# Substitutions in a minibinder against a Bacteroidota VOC domain protein

## The starting design

The starting design is a helical minibinder of 85 residues, directed at a VOC domain-containing protein from Bacteroidota.

Target sequence: MIEFIRADHINICVPPERLEEALIFYTEIVGLRKIARPDHLFTTPGYWFDIGDIQLHVGVEPLKPVSVRHIAFEIKNMDNALKHIKAHNVEILEEPVIPGRKRFAFHDPFGNRMELLQIVEL

Starting binder sequence: SAERERLRELFAQGIETARERGVEGYEEFRRQMERLSVEARRVVGGPAEERQRAIAQLREISARLARPENLRVPVYIHKVIEILE

Computed backbone of the complex, before any changes:
């Protein structure tokens, strides 16, 4: 039996030549805090960030086609998040309505699909 | 010094990239960056308070410019900040 506790981190990738742009996007636009990465343990570059109670890891790989694969994060204050994302000229993607949830998605500039959601009472 | 030369190169790269990309308000941005290039080279390795004032101005410019279509200019600004820190 596997007794899961929680997701520890999420890993996404960007093209190697755009890793520094990803640092800017996730810190200055998304608002994440960069954290220490034990770079000496890895043969490839990357950046780690706090995201809520877990971590987002950004690594490198050749550019991949955009797909429906995505990560969804629960957030607070959906109205503030929408305002923030729009103010930074990030395109909002429509999502089907799921009762009990407010949500939207966007693509990062590197082809990763991100969903933000807030749980609400029905 | 090597730090001052690296700073000069990074500022020049940021200005040229902004020109190539057609960043809105380029001439005002260029003037700001040229002024800060002189200031950063003056304060690098010097008193922390002066370095932090230059860093604060650079962070403000980076935050104002950061958009999905313009991430490379902020990259150069952040590399300058790393040298000044």
């Amino acid at each position: 039996m596997i007794e899961f506790i929680r997701a520890d981190h999420i890993n996404i990738c960007v093209p190697p030549e755009r890793l520094e742009e990803a640092l800017i996007f996730y810190t200055e636009i998304v608002g994440l805090r960069k954290i220490a990465r034990p770079d000496h343990l890895f043969t490839t570059p990357g950046y780690w960030f706090d995201i809520g109670d877990i971590q987002l890891h950004v690594g490198v790989e050749p550019l991949k086609p955009v797909s429906v694969r995505h990560i969804a994060f629960e957030i607070k204050n959906m109205d503030n998040a929408l305002k923030h994302i729009k103010a930074h000229n990030v395109e909002i993607l429509e999502e089907p309505v799921i009762p009990g949830r407010k949500r939207f998605a966007f693509h990062d500039p590197f082809g990763n699909r991100m969903e933000l959601l807030q749980i609400v009472e029905l | 010094s090597a730090e001052r030369e690296r700073l000069r190169e990074l500022f020049a790269q940021g200005i040229e990239t902004a020109r190539e990309r057609g960043v809105e308000g380029y001439e005002e941005f260029r003037r700001q960056m040229e002024r800060l290039s002189v200031e950063a080279r003056r304060v690098v390795g010097g008193p922390a308070e002066e370095r932090q004032r230059a860093i604060a101005q650079l962070r403000e410019i980076s935050a104002r410019l950061a958009r999905p279509e313009n991430l490379r200019v902020p990259v150069y600004i952040h590399k300058v900040i790393e040298i000044l820190e």

The binder's helix 4 lies against a target helix, with Leu71, Arg72, Pro74, Val75 and His78 meeting the stretch from target Glu20 to Glu28. Just before helix 4, a binder loop running through Ala66 to Glu69 reaches target Ile29, Asn89 and Val90. At the end of helix 3, binder Ser62 hydrogen-bonds to target Glu28.

All structures and outcomes here are computed from models of the complex, and none is measured. Each variant is compared with the baseline, the best design up to that point.

## Helix 4 and the approach to it

The first variant has tyrosine in place of Leu71 and lysine in place of Arg72. The leucine nestles among target Glu21, Ile24, Phe25 and Pro109, while the arginine rests on target Glu21. With these substitutions, the complex is predicted to form far less readily, and the model cannot place the binder reliably. Tyrosine may fit poorly in a site that suits leucine, although the lysine could also contribute.

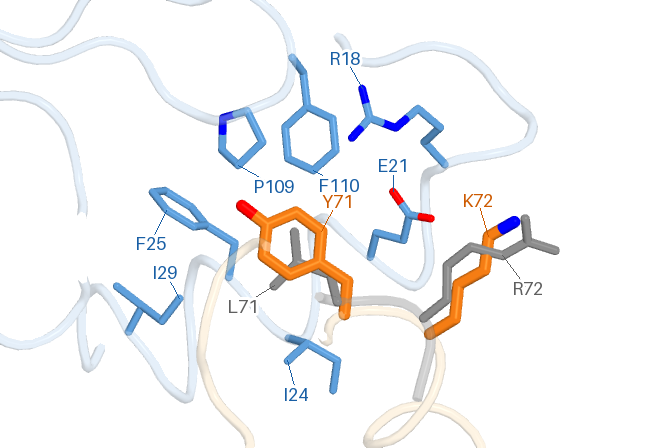
Tyrosine in place of Leu71 and lysine in place of Arg72 near target Glu21, Ile24, Phe25 and Pro109, with old side chains gray, new ones orange and target residues blue. Only one of the repeated predictions is pictured each time, with dashes for its possible hydrogen bonds; a bond that most other predictions lack is treated as absent in the text.

The next variant has glutamate in place of Arg67, a loop residue that only grazes target Ile29, Ala87, His88 and Asn89. It loses much of its predicted affinity and has no dependable pose. Such light contacts do not explain the loss, but a charge reversal here may disturb the loop or suit its surroundings poorly.

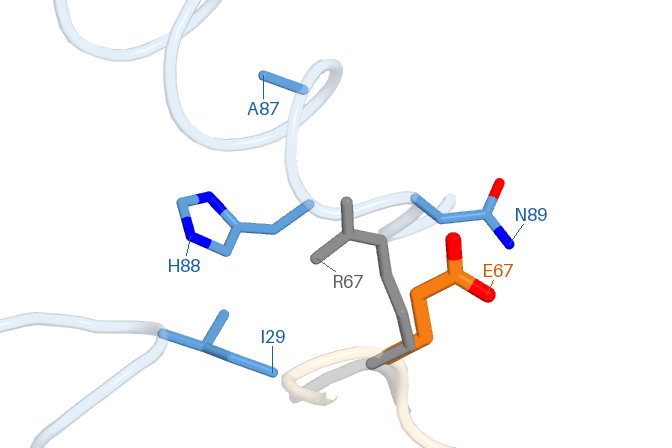
Glutamate in place of Arg67, laid onto the baseline pose beside target Ile29, Ala87, His88 and Asn89.

Tyrosine in place of Ser62 comes with leucine in place of His78. Both original residues hydrogen-bond to target Glu28, and the histidine also lies against target Ile24. The variant is dropped, as it is predicted to bind far worse, and its position on the target is uncertain. Leucine cannot form the histidine's hydrogen bond and tyrosine needs much more room than serine, so either could be responsible.

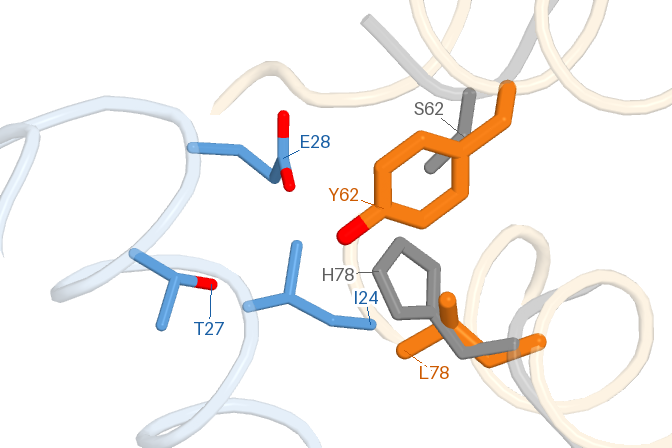
Tyrosine in place of Ser62 and leucine in place of His78, with target Ile24, Thr27 and Glu28.

Arginine in place of Pro68 alters a loop residue that sits against target Asn89 and Val90. Predicted binding deteriorates relative to the baseline, and no clear pose emerges. Proline restricts the backbone and offers a compact nonpolar surface, and a flexible, charged arginine probably serves neither purpose.

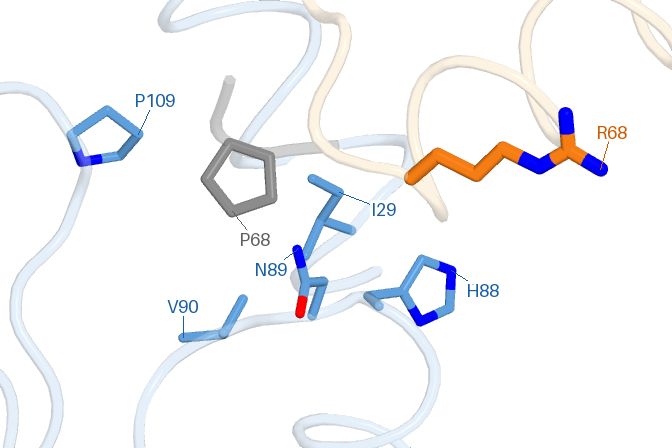
Arginine in place of Pro68, laid onto the baseline pose near target Ile29, Asn89 and Val90.

Consider next valine in place of Ala66 with histidine in place of Val75. The alanine touches target Glu28 and Ile29, and the original valine touches target Glu20 and Glu21. The pair worsens predicted binding and leaves the docking unresolved. Both new side chains are larger, so crowding at either site is plausible.

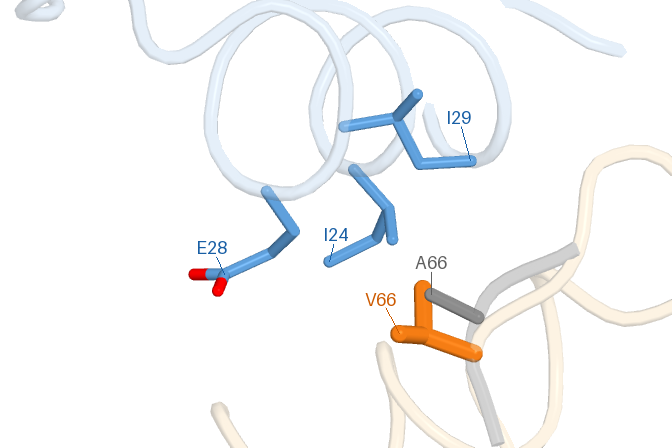
Valine in place of Ala66, with target Ile24, Glu28 and Ile29.

Another variant has glutamine in place of Arg67, at its light contact around target His88, and isoleucine in place of Leu71, against target Ile24 and Phe25. In the predictions it looks like a large step backward, with no trustworthy pose. Isoleucine branches closer to the backbone than leucine and may fit the site differently, but the loss of the arginine could matter as much.

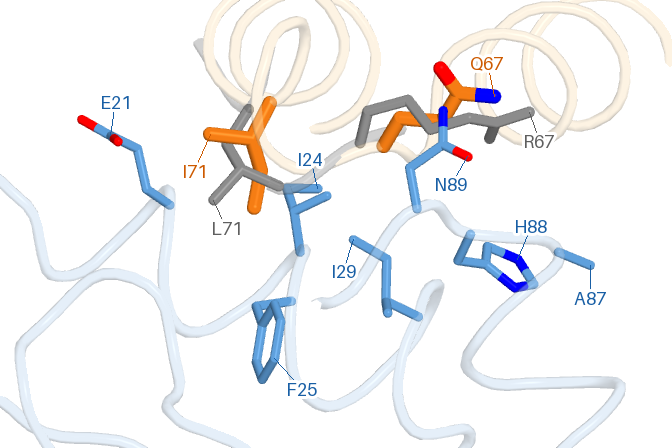
Glutamine in place of Arg67 and isoleucine in place of Leu71, with target Ile24, Phe25, His88 and Asn89.

Leucine in place of Glu69 is combined with alanine in place of Leu71. The glutamate hydrogen-bonds to target Asn89, and Leu71 fills the patch around target Phe25. If the binder takes both substitutions, the complex is expected to form far less readily, and no convincing pose is found. Alanine would leave much of the patch uncovered, though the loss of the hydrogen-bonding glutamate may add to the effect.

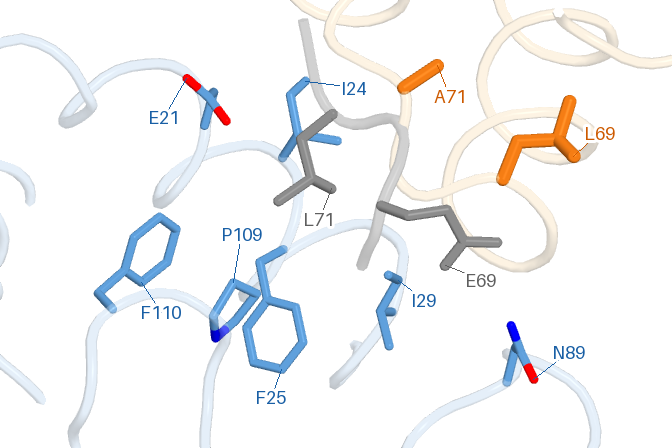
Leucine in place of Glu69 and alanine in place of Leu71, laid onto the baseline pose near target Ile24, Phe25, Asn89 and Pro109.

## Helices 1 to 3

The next variant has glutamate in place of both Arg21, in the binder's helix 1, and Arg41, in helix 2. Neither arginine makes lasting contact with the target. The variant gains predicted affinity and becomes the baseline. The glutamates make no lasting contact either, so any effect is presumably indirect, perhaps through the binder's charge distribution or fold.

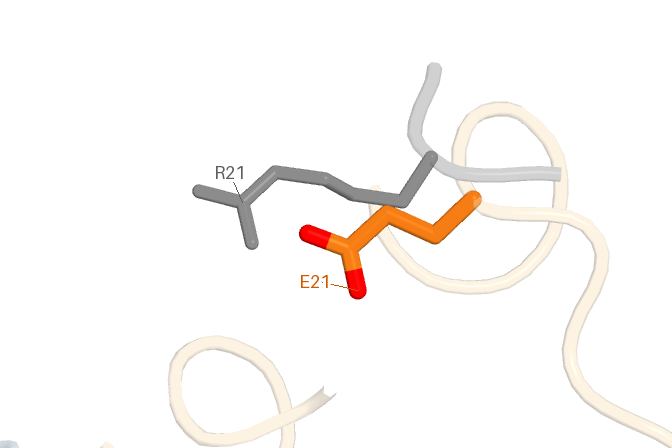
Glutamate in place of binder Arg21, with no target residue close enough to be drawn.

Alanine in place of Arg30 accompanies arginine in place of Ala63. Arg30, in helix 2, has no persistent target contact, while Ala63, in helix 3, makes a backbone hydrogen bond to target Glu28. The variant is predicted to bind better and is kept as the new baseline. Arg63 retains the backbone bond and Ala30 gains no contact. A positive charge near target Glu28 may help, but no salt bridge appears and neither substitution is tested alone.

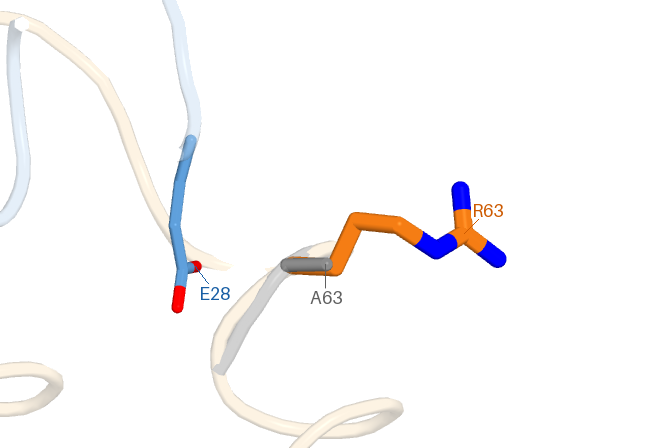
Arginine in place of Ala63, beside target Glu28.

## Around target Ile24 and Glu28

Aspartate in place of Pro74 changes a helix 4 residue that leans on target Ile24. Predicted binding deteriorates sharply. The aspartate still touches Ile24, and binder Pro68 now reaches target Ile29. However, binder Ser62 loses its hydrogen bond to target Glu28, Ala66 leaves target Ile29 and Arg67 leaves target His88. A carboxylate is probably a poor partner for nonpolar Ile24, especially with the acidic Glu28 nearby.

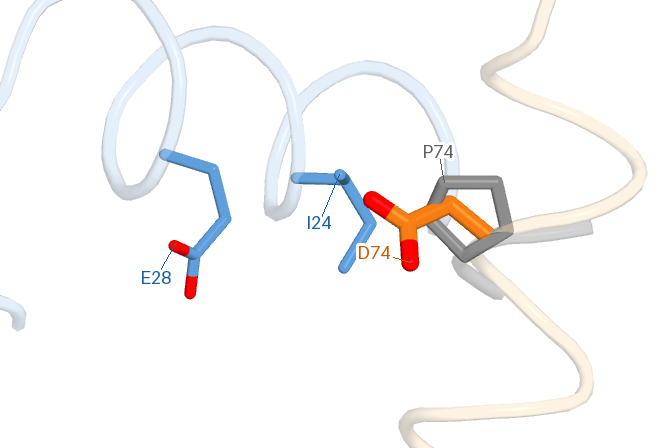
Aspartate in place of Pro74, with target Ile24 and Glu28.

Now consider lysine in place of Ser62, which hydrogen-bonds to target Glu28, together with tyrosine in place of Ala66, which touches target Ile29. The pair greatly worsens predicted binding, despite several new contacts. Lys62 forms a salt bridge with target Glu28, and Tyr66 hydrogen-bonds to it while pressing against target Glu28, Ile29 and His88. Binder Leu71 also gains a backbone hydrogen bond to target Glu21. Meanwhile, binder Arg67 comes away from target His88 and Asn89, and Glu69 loses its bond to Asn89. The larger side chains may shift the loop, at a cost the new contacts do not repay.

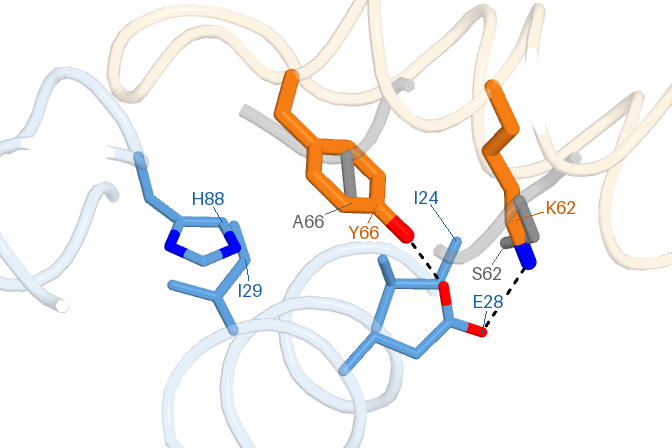
Lysine in place of Ser62 and tyrosine in place of Ala66, with target Glu28, Ile29 and His88.

Arginine in place of His78 replaces a ring that lies against target Ile24 and Glu28 and hydrogen-bonds to the latter. In the models this looks like a major setback, with no settled pose. Although arginine could in principle pair with Glu28, the site seems to prefer the compact polar ring, which would also fit the earlier result with leucine.

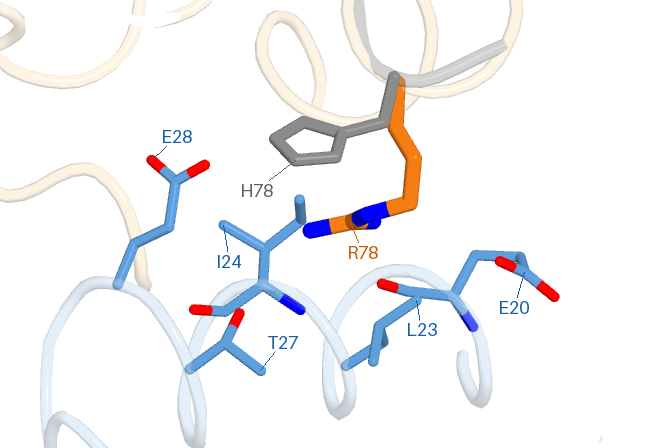
Arginine in place of His78, laid onto the baseline pose near target Ile24, Thr27 and Glu28.

## The loop and the start of helix 4

Glutamine in place of Arg67 is next paired with arginine in place of Pro68. In this baseline, Arg67 rests on target His88 and Asn89, and Pro68 on target Asn89 and Val90. With both substitutions, the complex is predicted to form far less readily, and the binder's placement is doubtful. Arginine at 68 was already unfavorable alone, and moving the positive charge along by one residue appears not to replace the original arrangement.

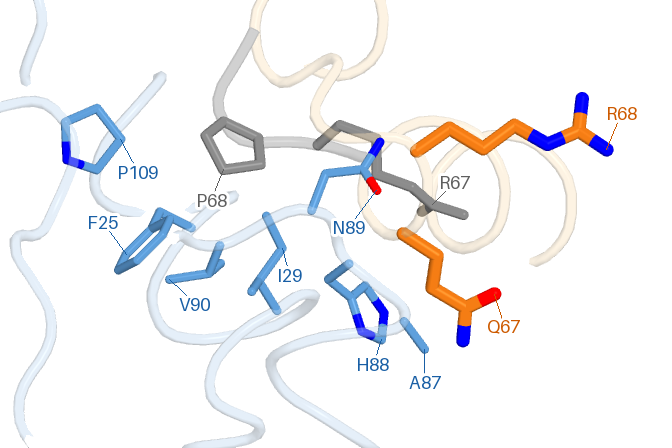
Glutamine in place of Arg67 and arginine in place of Pro68, laid onto the baseline pose near target His88, Asn89 and Val90.

Leucine in place of Pro74 returns to the contact with target Ile24. This variant gains substantially in predicted affinity and becomes the baseline. Leu74 lies against Ile24, and binder Pro68 moves off target Asn89 and picks up Ile29. The bond from binder Ser62 to target Glu28 and the contact of Ala66 with target Ile29 both disappear, as they did with aspartate, so those losses do not separate the two outcomes. The likelier cause is side-chain chemistry, since leucine gives Ile24 a larger nonpolar partner and may also suit the helix better than proline.

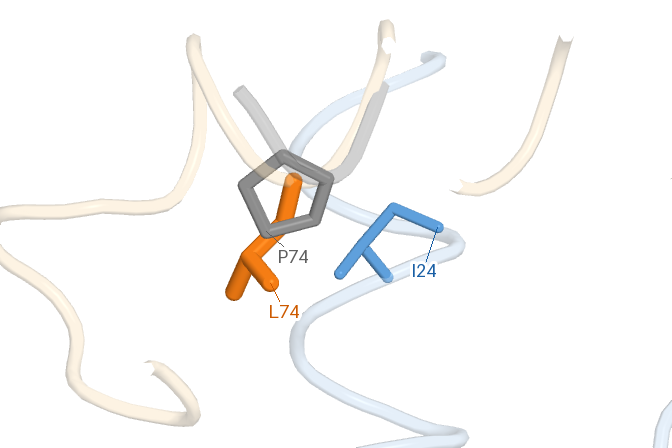
Leucine in place of Pro74, beside target Ile24.

Alanine in place of Ser62 comes with tyrosine in place of Leu71. The serine now only brushes target Glu28, whereas the leucine still meets target Glu21, Ile24, Phe25 and Pro109. The variant is predicted to bind far worse, lacks a reliable pose and is dropped. Given the serine's marginal contact and the earlier result with tyrosine at 71, the ring is the likelier cause, though it is never tested alone.

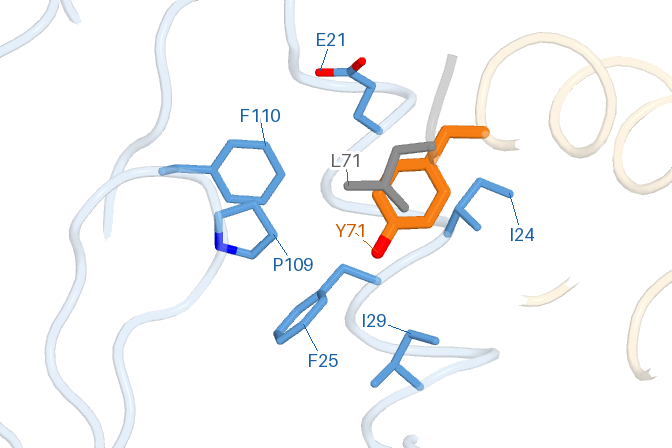
Tyrosine in place of Leu71, with target Glu21, Ile24, Phe25 and Pro109.

Histidine in place of Glu69 is combined with leucine in place of Arg72. The glutamate hydrogen-bonds to target Asn89 and the arginine lies along target Glu21. Predicted binding holds about steady, and the baseline is unchanged. His69 makes no lasting contact, Leu72 scarcely reaches target Glu21, and binder Arg67 slips off target His88. These contacts may contribute little, unless the two substitutions offset each other.

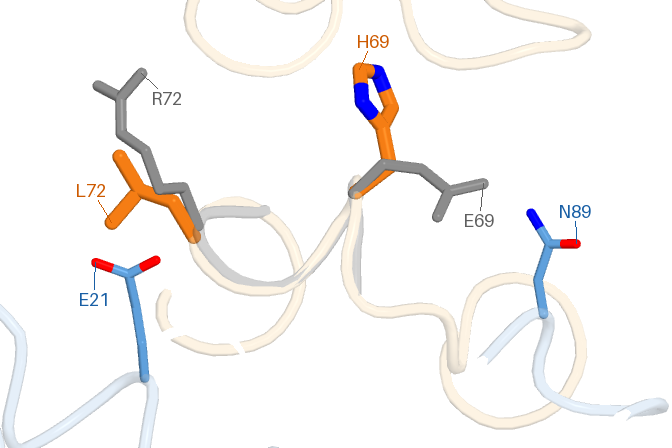
Histidine in place of Glu69 and leucine in place of Arg72, with target Glu21 and Asn89.

## What the target asks of a binder

The best design has glutamate in place of Arg21 and Arg41, alanine in place of Arg30, arginine in place of Ala63 and leucine in place of Pro74. It is predicted to bind far better than the starting design, and its interface is modelled with confidence.

Final binder sequence: SAERERLRELFAQGIETAREEGVEGYEEFARQMERLSVEAERVVGGPAEERQRAIAQLREISRRLARPENLRVLVYIHKVIEILE

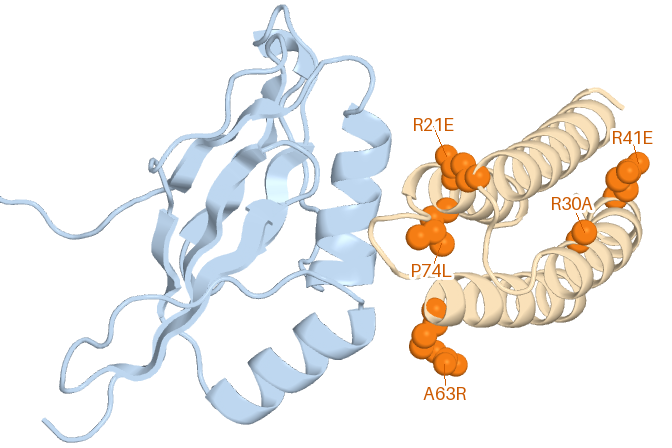
The final complex, with the target pale blue, the binder pale orange and the side chains that differ from the start as orange spheres.

The predictions favor aliphatic side chains against the target's nonpolar patch: binder Leu71 against Ile24, Phe25 and Pro109, and Leu74 against Ile24. The evidence is clearest at 74, where leucine helps greatly and aspartate is very costly. Every variant that replaces Leu71 fares far worse, although each carries a second substitution. Further along helix 4, the predictions favor keeping His78 against target Ile24 and Glu28, and with less certainty Val75 against target Glu20 and Glu21.

In the binder's loop, they favor Arg67 against target His88 and Asn89, Pro68 against target Ile29 and Val90, and a small Ala66, whose backbone hydrogen-bonds to target His88 in the final design. Binder positions 69 and 72 appear more tolerant. The predictions argue against acidic residues at 67 or 74, arginine at 68 or 78, and probably added bulk at 62, 66 or 71, even where it brings new polar contacts.